# Fitting a minibinder to a UbiC transcription regulator-associated domain

A surface that mixes oily side chains with charged ones poses a chemical problem: a binder has to cover the hydrophobic groups without stranding polar atoms away from water. The site considered here, on a UbiC transcription regulator-associated domain-containing protein from Bacillales, has phenylalanine-rich strands beside loops bearing prolines and acidic residues.

Target sequence: MEFLKYEPEFSPISVFITRFFDNKSKKLVYEQETKFPIPTLITDDNIEIFEKEYLVKERKFAFNEDAFMTIYYLEELVYRSIT

The starting minibinder, 64 residues long: MTEEEEIEEFEKRFDEFMESLIDPFEKIVGDEAMVRLLKQIREKILSLYRQGKRPSSLEIIINQ

This is the structural model for those sequences.
Amino acid sequence: MEFLKYEPEFSPISVFITRFFDNKSKKLVYEQETKFPIPTLITDDNIEIFEKEYLVKERKFAFNEDAFMTIYYLEELVYRSIT
Amino acid sequence: MTEEEEIEEFEKRFDEFMESLIDPFEKIVGDEAMVRLLKQIREKILSLYRQGKRPSSLEIIINQ
């Protein structure tokens, strides 16, 4: 005997997506997709991405179906040499 | 499907989804603050659903 089975729209998490945006320009700086979560950052944490240093200013979480997304908005720490 | 059955089905699916999220933060990362936050989000969303609200996609702002 066969049964028609409707799966829930939510599935167990299969992917963790972390995206980093520049807070001023709103442009994507970096994104990472993993099978397991990475440690979360909080406001004013200092991170380095592609040889540039940033502070975390804001974070958001989003989840849908089988994905969990962590979104960070970063402020670049600017150091300028006069020379 | 009745409203009661619909709510019950959502709660089951959502609980499984949230456990698949909470469990690795707790057991692999050991991020207790994130685990507590995710449990609070779980309860808030379940409460909204029982009130008849049907969020299609959720964005949760942590720093209120």
């Amino acid at each position: 005997m066969e049964f028609l089975k409707y799966e829930p729209e939510f599935s167990p998490i299969s992917v963790f997506i972390t995206r980093f945006f520049d807070n001023k320009s709103k442009k994507l700086v970096y994104e990472q997709e993993t099978k397991f979560p990475i440690p979360t950052l909080i406001t004013d944490d200092n991170i380095e991405i592609f040889e540039k240093e940033y502070l975390v200013k804001e974070r958001k979480f989003a989840f849908n179906e089988d994905a969990f997304m962590t979104i960070y908005y970063l402020e670049e720490l600017v150091y300028r040499s006069i020379t | 499907m009745t409203e009661e059955e619909e709510i019950e089905e959502f709660e089951k699916r959502f609980d499984e989804f949230m456990e698949s999220l909470i469990d690795p933060f707790e057991k692999i990362v050991g991020d207790e603050a994130m685990v507590r936050l995710l449990k609070q989000i779980r309860e808030k969303i379940l409460s909204l659903y029982r009130q008849g609200k049907r969020p299609s996609s959720l964005e949760i702002i942590i720093n209120q």

All structures and outcomes here are computed rather than measured, so read every effect on binding as a prediction.

Each step makes one or more replacements in the working design, the best binder so far. Initially this is the starting sequence, which has no reliable placement on the target, so its residues have no contacts we can name. Replaced residues always belong to the binder.

## Phenylalanine in place of Ser20

Q: Does phenylalanine in place of Ser20, in the first helix, make the binder less effective?

A: Yes, it is predicted to be less effective. The added ring leaves the binder's placement unresolved, so no contact explains the loss.

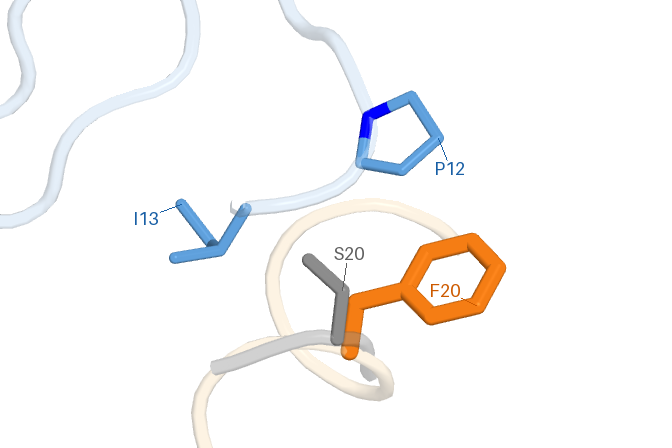
Phenylalanine (orange) in place of Ser20 (gray), with target Pro12 and Ile13 (blue). Dashes in these pictures mark polar contacts in a single prediction; the text goes by what most predictions agree on, which may be fewer bonds.

## Asparagine in place of Phe17, leucine in place of Phe25, phenylalanine in place of Leu37

Q: These replacements remove two rings from the first helix and add one to the second. Does the variant bind more tightly than the working design?

A: No, less tightly, according to the prediction. It has no dependable pose, and the three effects cannot be separated.

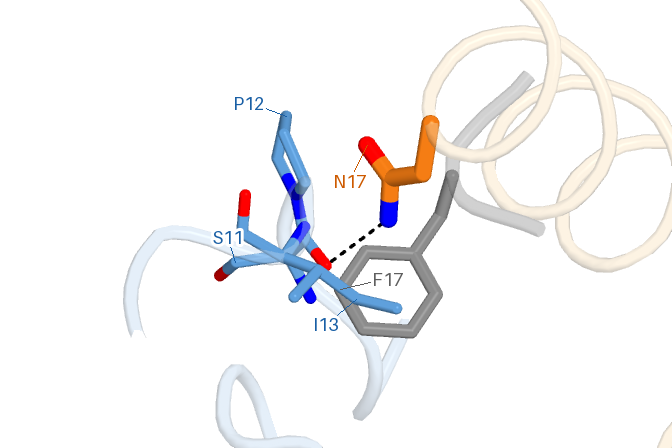
Asparagine in place of Phe17, with target Ser11, Pro12 and Ile13, the old binder overlaid on the new pose.

## Tryptophan in place of Ser20

Q: Does tryptophan in place of the small, polar Ser20 make a better or a worse binder?

A: Neither; predicted binding stays comparable, and the placement remains uncertain. Neither aromatic residue tried here helps, and serine stays.

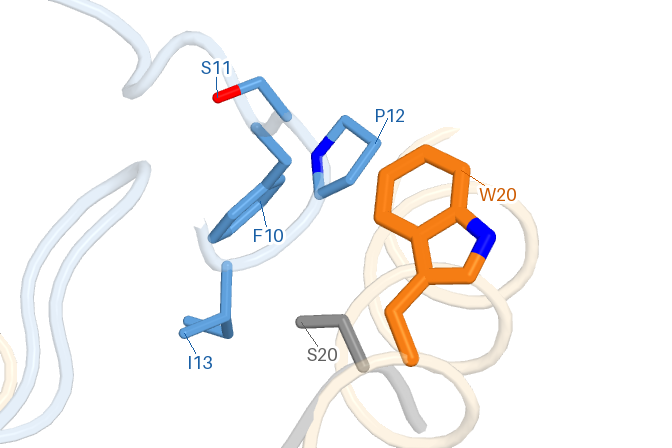
Tryptophan in place of Ser20, with target Phe10 through Ile13.

## Tyrosine in place of Arg13 and Asp31, glutamine in place of Ser56

Q: Arg13 lies in the first helix, Asp31 and Ser56 in loops. With two charges exchanged for rings and serine for a longer amide, is this variant going to bind worse?

A: Yes, it is computed to bind worse. No clear interface emerges to show which replacement is responsible.

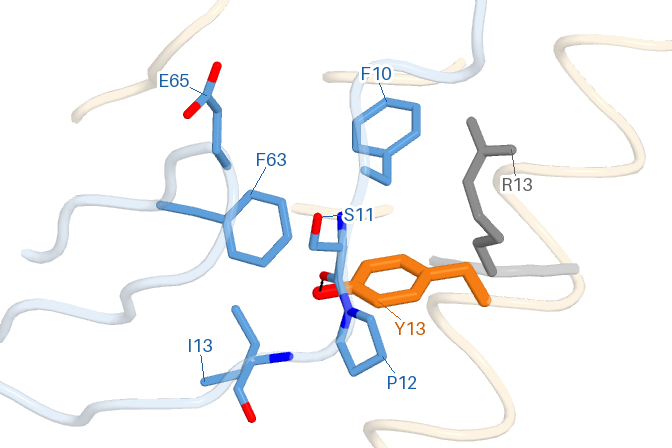
Tyrosine in place of Arg13, with target Phe10, Ile13, Phe63 and Glu65, the old binder overlaid on the new pose.

## Glutamate in place of Leu21, tryptophan in place of Phe25, leucine in place of Ile41

Q: Were the binder to carry these replacements, two in the first helix and one in the second, how would it fare?

A: It is predicted to be on par with the working design, and is set aside. Trp25 rests against target Phe36 and Pro37, hydrogen-bonding to the latter's backbone. Leu41 meets target Phe63 and Phe68, while Glu21 only grazes target Lys35 and Phe36. Plausible contacts need not add up to a gain.

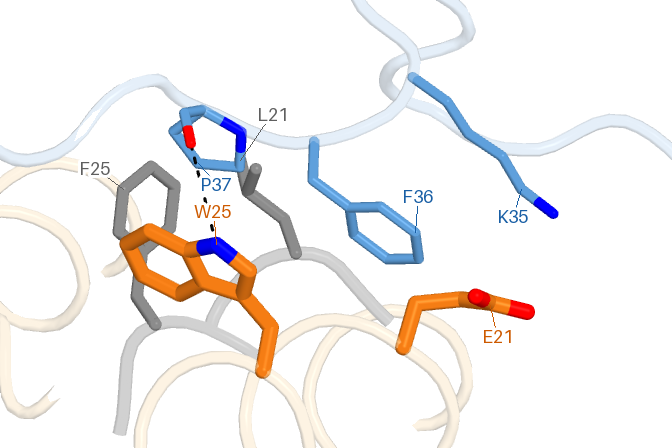
Tryptophan in place of Phe25 and glutamate in place of Leu21, with target Lys35, Phe36 and Pro37, the old binder overlaid on the new pose.

## Tyrosine in place of Arg13

Q: Does tyrosine in place of Arg13, on its own, render the binder less effective?

A: No, it is modelled as about equally effective, and arginine stays. Tyr13 lies against target Pro8 and Phe10 and hydrogen-bonds to the Phe10 backbone. The earlier loss involving this tyrosine therefore probably depends on the accompanying replacements.

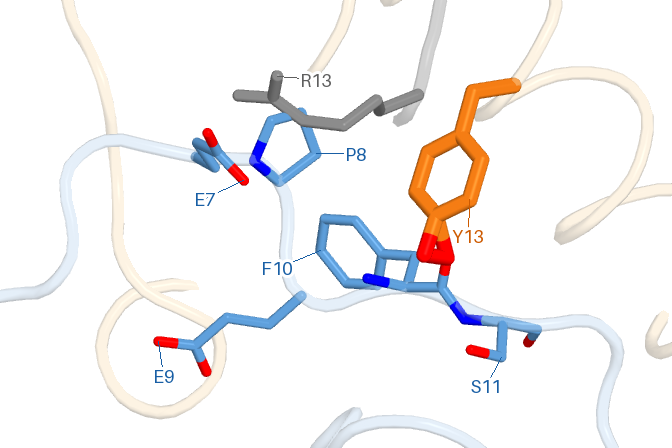
Tyrosine in place of Arg13, with target Glu7 through Ser11.

## Valine in place of Asp31

Q: With valine in place of Asp31, in the loop between the helices, does the binder hold the target more tightly?

A: No, the computed binding is less tight, with no trustworthy pose. A branched hydrocarbon may suit this loop poorly compared with a short, polar aspartate.

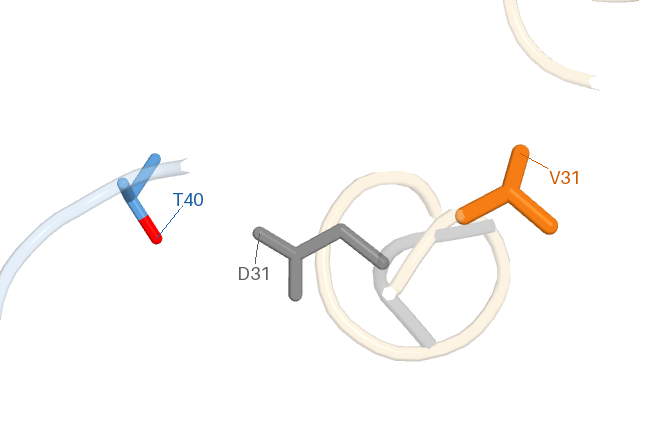
Valine in place of Asp31, with target Thr40.

## Valine in place of Leu38

Q: Does the shorter valine in place of Leu38, in the second helix, give a better or a worse binder?

A: A worse binder, by prediction. There are no reliable contacts to consult, though valine's branching next to the backbone generally suits helices less well.

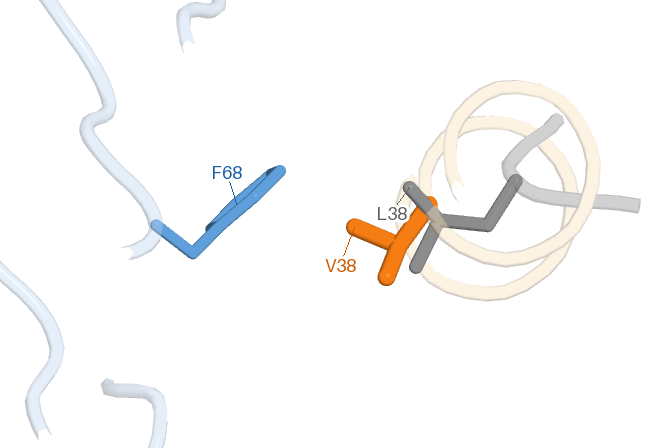
Valine in place of Leu38, with target Phe68.

## Tyrosine in place of Leu38

Q: Is the variant with the larger tyrosine in place of Leu38 going to bind worse?

A: Yes, worse binding is expected, again without a settled placement. Since both a smaller and a larger residue lose ground, leucine's shape may matter here.

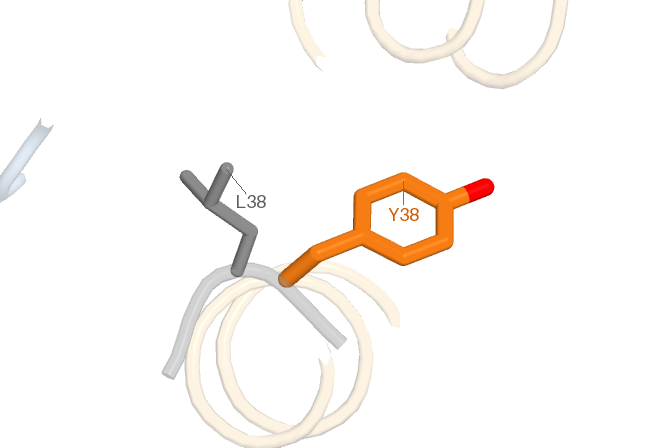
Tyrosine in place of Leu38, the old binder overlaid on the new pose, with no target residue near enough to draw.

## Arginine in place of Phe17

Q: How would the binder fare with arginine in place of Phe17, in the first helix?

A: It is predicted to fare better, and becomes the working design. The binder now has a defined pose, with Arg17 lying against target Glu9 and Ile13 and hydrogen-bonding to the backbone of target Ser11 and Glu65. A long side chain tipped with hydrogen-bond donors probably anchors the helix in a way phenylalanine cannot.

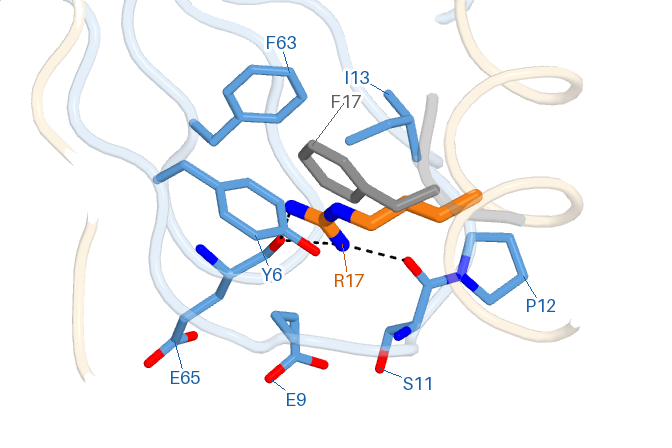
Arginine in place of Phe17, with target Glu9, Ser11, Ile13 and Glu65.

## Isoleucine in place of Phe14

Q: Phe14, in the first helix, only brushes target Phe10. Does isoleucine in its place make the binder less effective?

A: No, it is about equally effective in the prediction. Ile14 sits more fully against target Phe10, but either hydrophobic residue seems adequate. Phenylalanine stays.

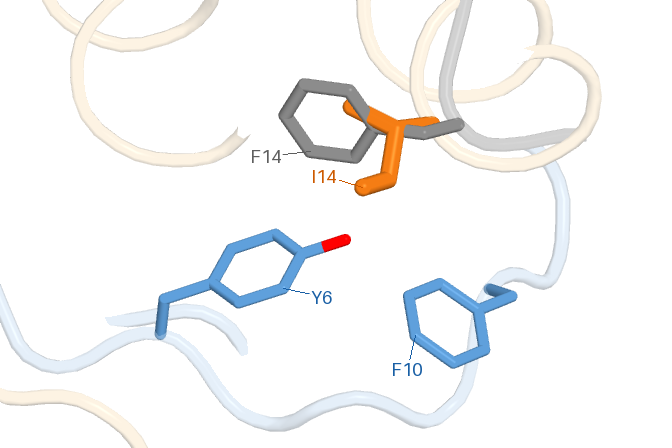
Isoleucine in place of Phe14, with target Tyr6 and Phe10.

## Methionine in place of Arg13, leucine in place of Pro24, tryptophan in place of Glu59

Q: In the first helix, Arg13 rests on target Phe10 and Pro24 on target Pro37, while the loop residue Glu59 has no lasting target contact. Does replacing all three tighten binding?

A: No, predicted binding is far weaker, and the defined pose is lost. This step cannot assign the damage to any one replacement.

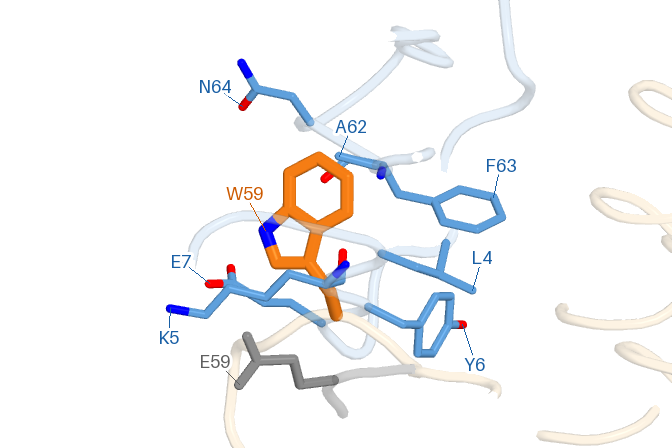
Tryptophan in place of Glu59, overlaid on the earlier pose, with target Lys5, Tyr6, Phe63 and Asn64.

## Leucine in place of Glu59

Q: Does leucine in place of Glu59 alone, a residue without a steady target partner, make a better or a worse binder?

A: A far worse one is predicted, with no reliable placement. Contacts do not explain this. The charge may support the binder's own loop or long-range electrostatics, which would also fit the loss in the variant carrying tryptophan here.

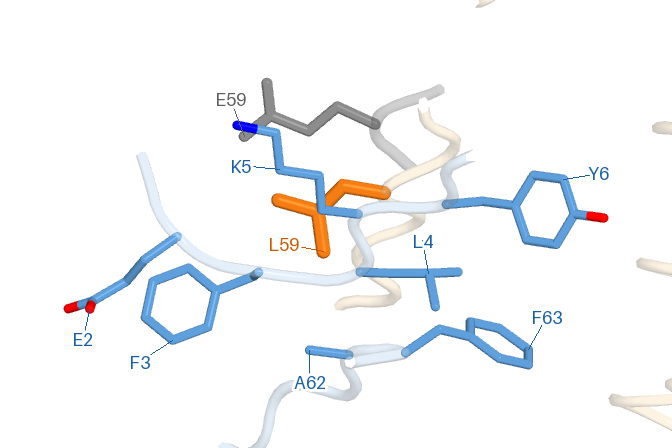
Leucine in place of Glu59, overlaid on the earlier pose, with target Leu4, Lys5, Tyr6 and Phe63.

## Tyrosine in place of Arg17, valine in place of Ile28, asparagine in place of Pro55

Q: Arg17 touches target Glu9 and Ile13 and bonds to the target backbone. Ile28, in the same helix, meets target Phe36, and the loop residue Pro55 skims target Pro8. Is a variant replacing all three going to bind worse?

A: No, it is computed to bind better, and all three replacements carry forward. Tyr17 nestles among target Phe10, Ser11, Ile13, Phe63, Glu65 and Ala67, hydrogen-bonding to the backbone of target Asn64 and Ala67. Val28 still meets target Phe36, and Asn55 makes no persistent contact.

Elsewhere, binder Ser20 gains contact with target Ile13, and binder Leu38 and Ile41 with target Phe63. Binder Phe25 leaves target Phe16, and binder Asp31 loses its bond to the target Thr40 backbone. Tyrosine's pairing of ring and donor is a plausible contributor, but this step does not isolate it.

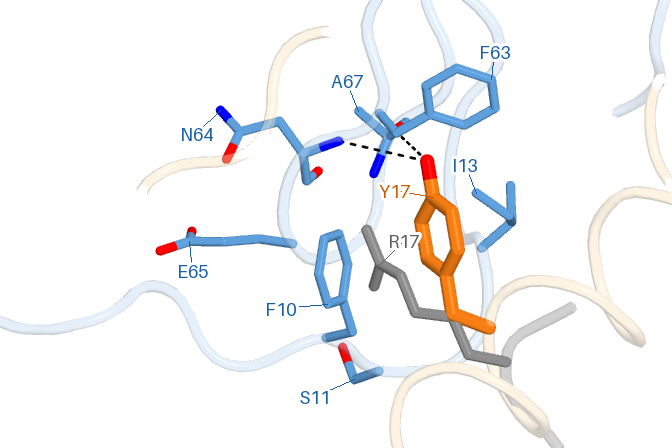
Tyrosine in place of Arg17, with target Phe10, Ile13, Phe63, Asn64 and Ala67.

## Phenylalanine in place of Tyr17

Q: Tyr17 combines broad packing with hydrogen bonds to target Asn64 and Ala67. How would the binder fare with phenylalanine in its place?

A: Far worse than the working design, in the prediction, and the pose becomes uncertain. Only the hydroxyl has been removed, which suggests that its bonds to the target backbone are central. That fits arginine's earlier advantage over phenylalanine.

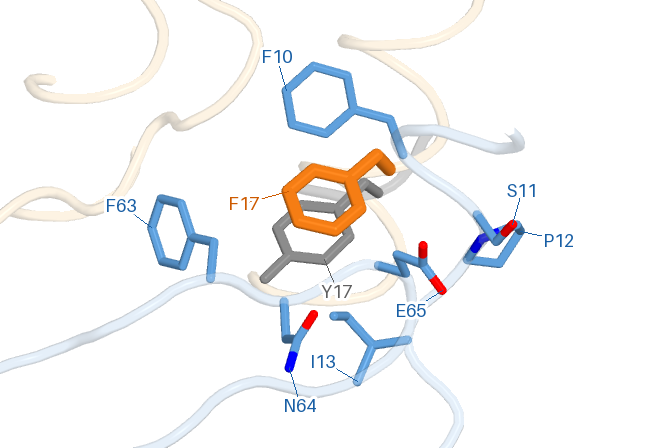
Phenylalanine in place of Tyr17, with target Phe10, Ile13, Phe63 and Asn64.

## Phenylalanine in place of Leu21

Q: Leu21, in the first helix, sits against target Phe16, Phe63 and Phe68. Does phenylalanine in its place render the binder less effective?

A: Yes, it is modelled as far less effective, with no convincing pose. The cluster of target rings probably accommodates leucine more easily than a larger, rigid ring.

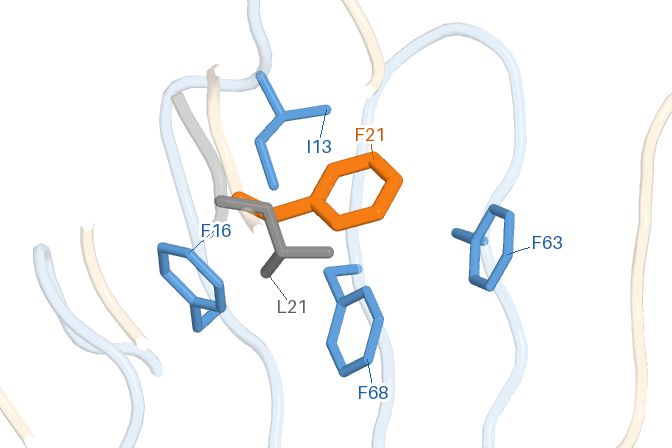
Phenylalanine in place of Leu21, with target Ile13, Phe16, Phe63 and Phe68.

## Glutamate in place of Asp31

Q: The loop residue Asp31 still has a hydrogen bond to target Thr40. Does glutamate in its place give tighter binding?

A: No, binding is expected to be far weaker, and the placement is no longer clear. Charge is unchanged, so the extra methylene may upset the geometry of the bond or the loop. A need for a short, polar residue also fits the losses in variants with valine or tyrosine here.

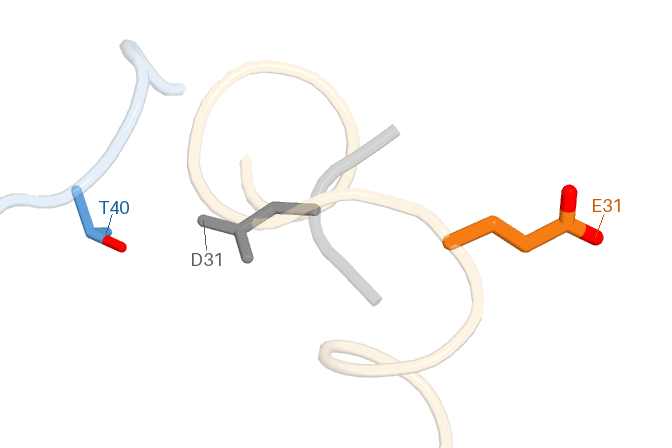
Glutamate in place of Asp31, overlaid on the earlier pose, with target Thr40.

## Alanine in place of Pro24

Q: Pro24, within the first helix, rests on target Pro37. Does alanine in its place make a better or a worse binder?

A: A better binder is predicted, and alanine is kept. Ala24 still touches target Pro37, and binder Val28 shifts there from target Phe36. Binder Tyr17 gains contact with target Asp66 but loses its bond to target Asn64, while binder Leu21 takes over from Ser20 in packing against target Ile13.

Alanine restores a backbone hydrogen-bond donor, which may regularize the helix. Leucine would too, but it is bulkier and was tried only alongside other replacements, including one at the sensitive Glu59.

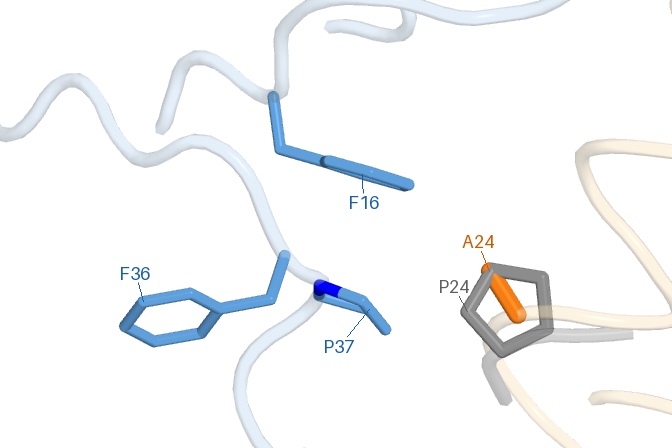
Alanine in place of Pro24, with target Phe16, Phe36 and Pro37.

## The resulting design

The best design overall carries tyrosine in place of Phe17, alanine in place of Pro24, valine in place of Ile28 and asparagine in place of Pro55. It is predicted to bind far better than the start, with a confidently modelled interface.

Final sequence: MTEEEEIEEFEKRFDEYMESLIDAFEKVVGDEAMVRLLKQIREKILSLYRQGKRNSSLEIIINQ

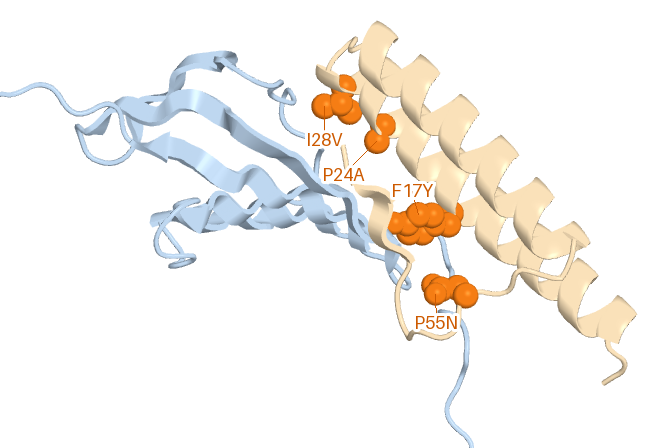
The whole final complex, with the target pale blue, the binder pale orange and side chains that differ from the start as orange spheres.

## What this target wants

The predictions favor a side chain at binder position 17 that both packs and reaches the target backbone with a hydrogen-bond donor. Tyrosine does this, touching target Phe10, Ile13 and Phe63 while bonding to target Ala67.

Around it, they favor hydrophobic residues of moderate size. Binder Leu21, Met34, Leu37, Leu38 and Ile41 together cover target Phe16, Phe61, Phe63 and Phe68. At binder position 24, a small, helix-friendly alanine suits target Pro37, and at 31, a short aspartate suits target Thr40.

The binder's tail also pairs with the target backbone, Ile60 with target Phe63, Ile62 with target Phe61 and Gln64 with target Arg59, although no step tests those positions.

The predictions argue against removing the hydroxyl at binder position 17, putting phenylalanine at 20 or 21, lengthening Asp31, resizing Leu38 or making Glu59 hydrophobic. Even on this aromatic surface, they favor close fit and well-placed polar groups over added oily bulk.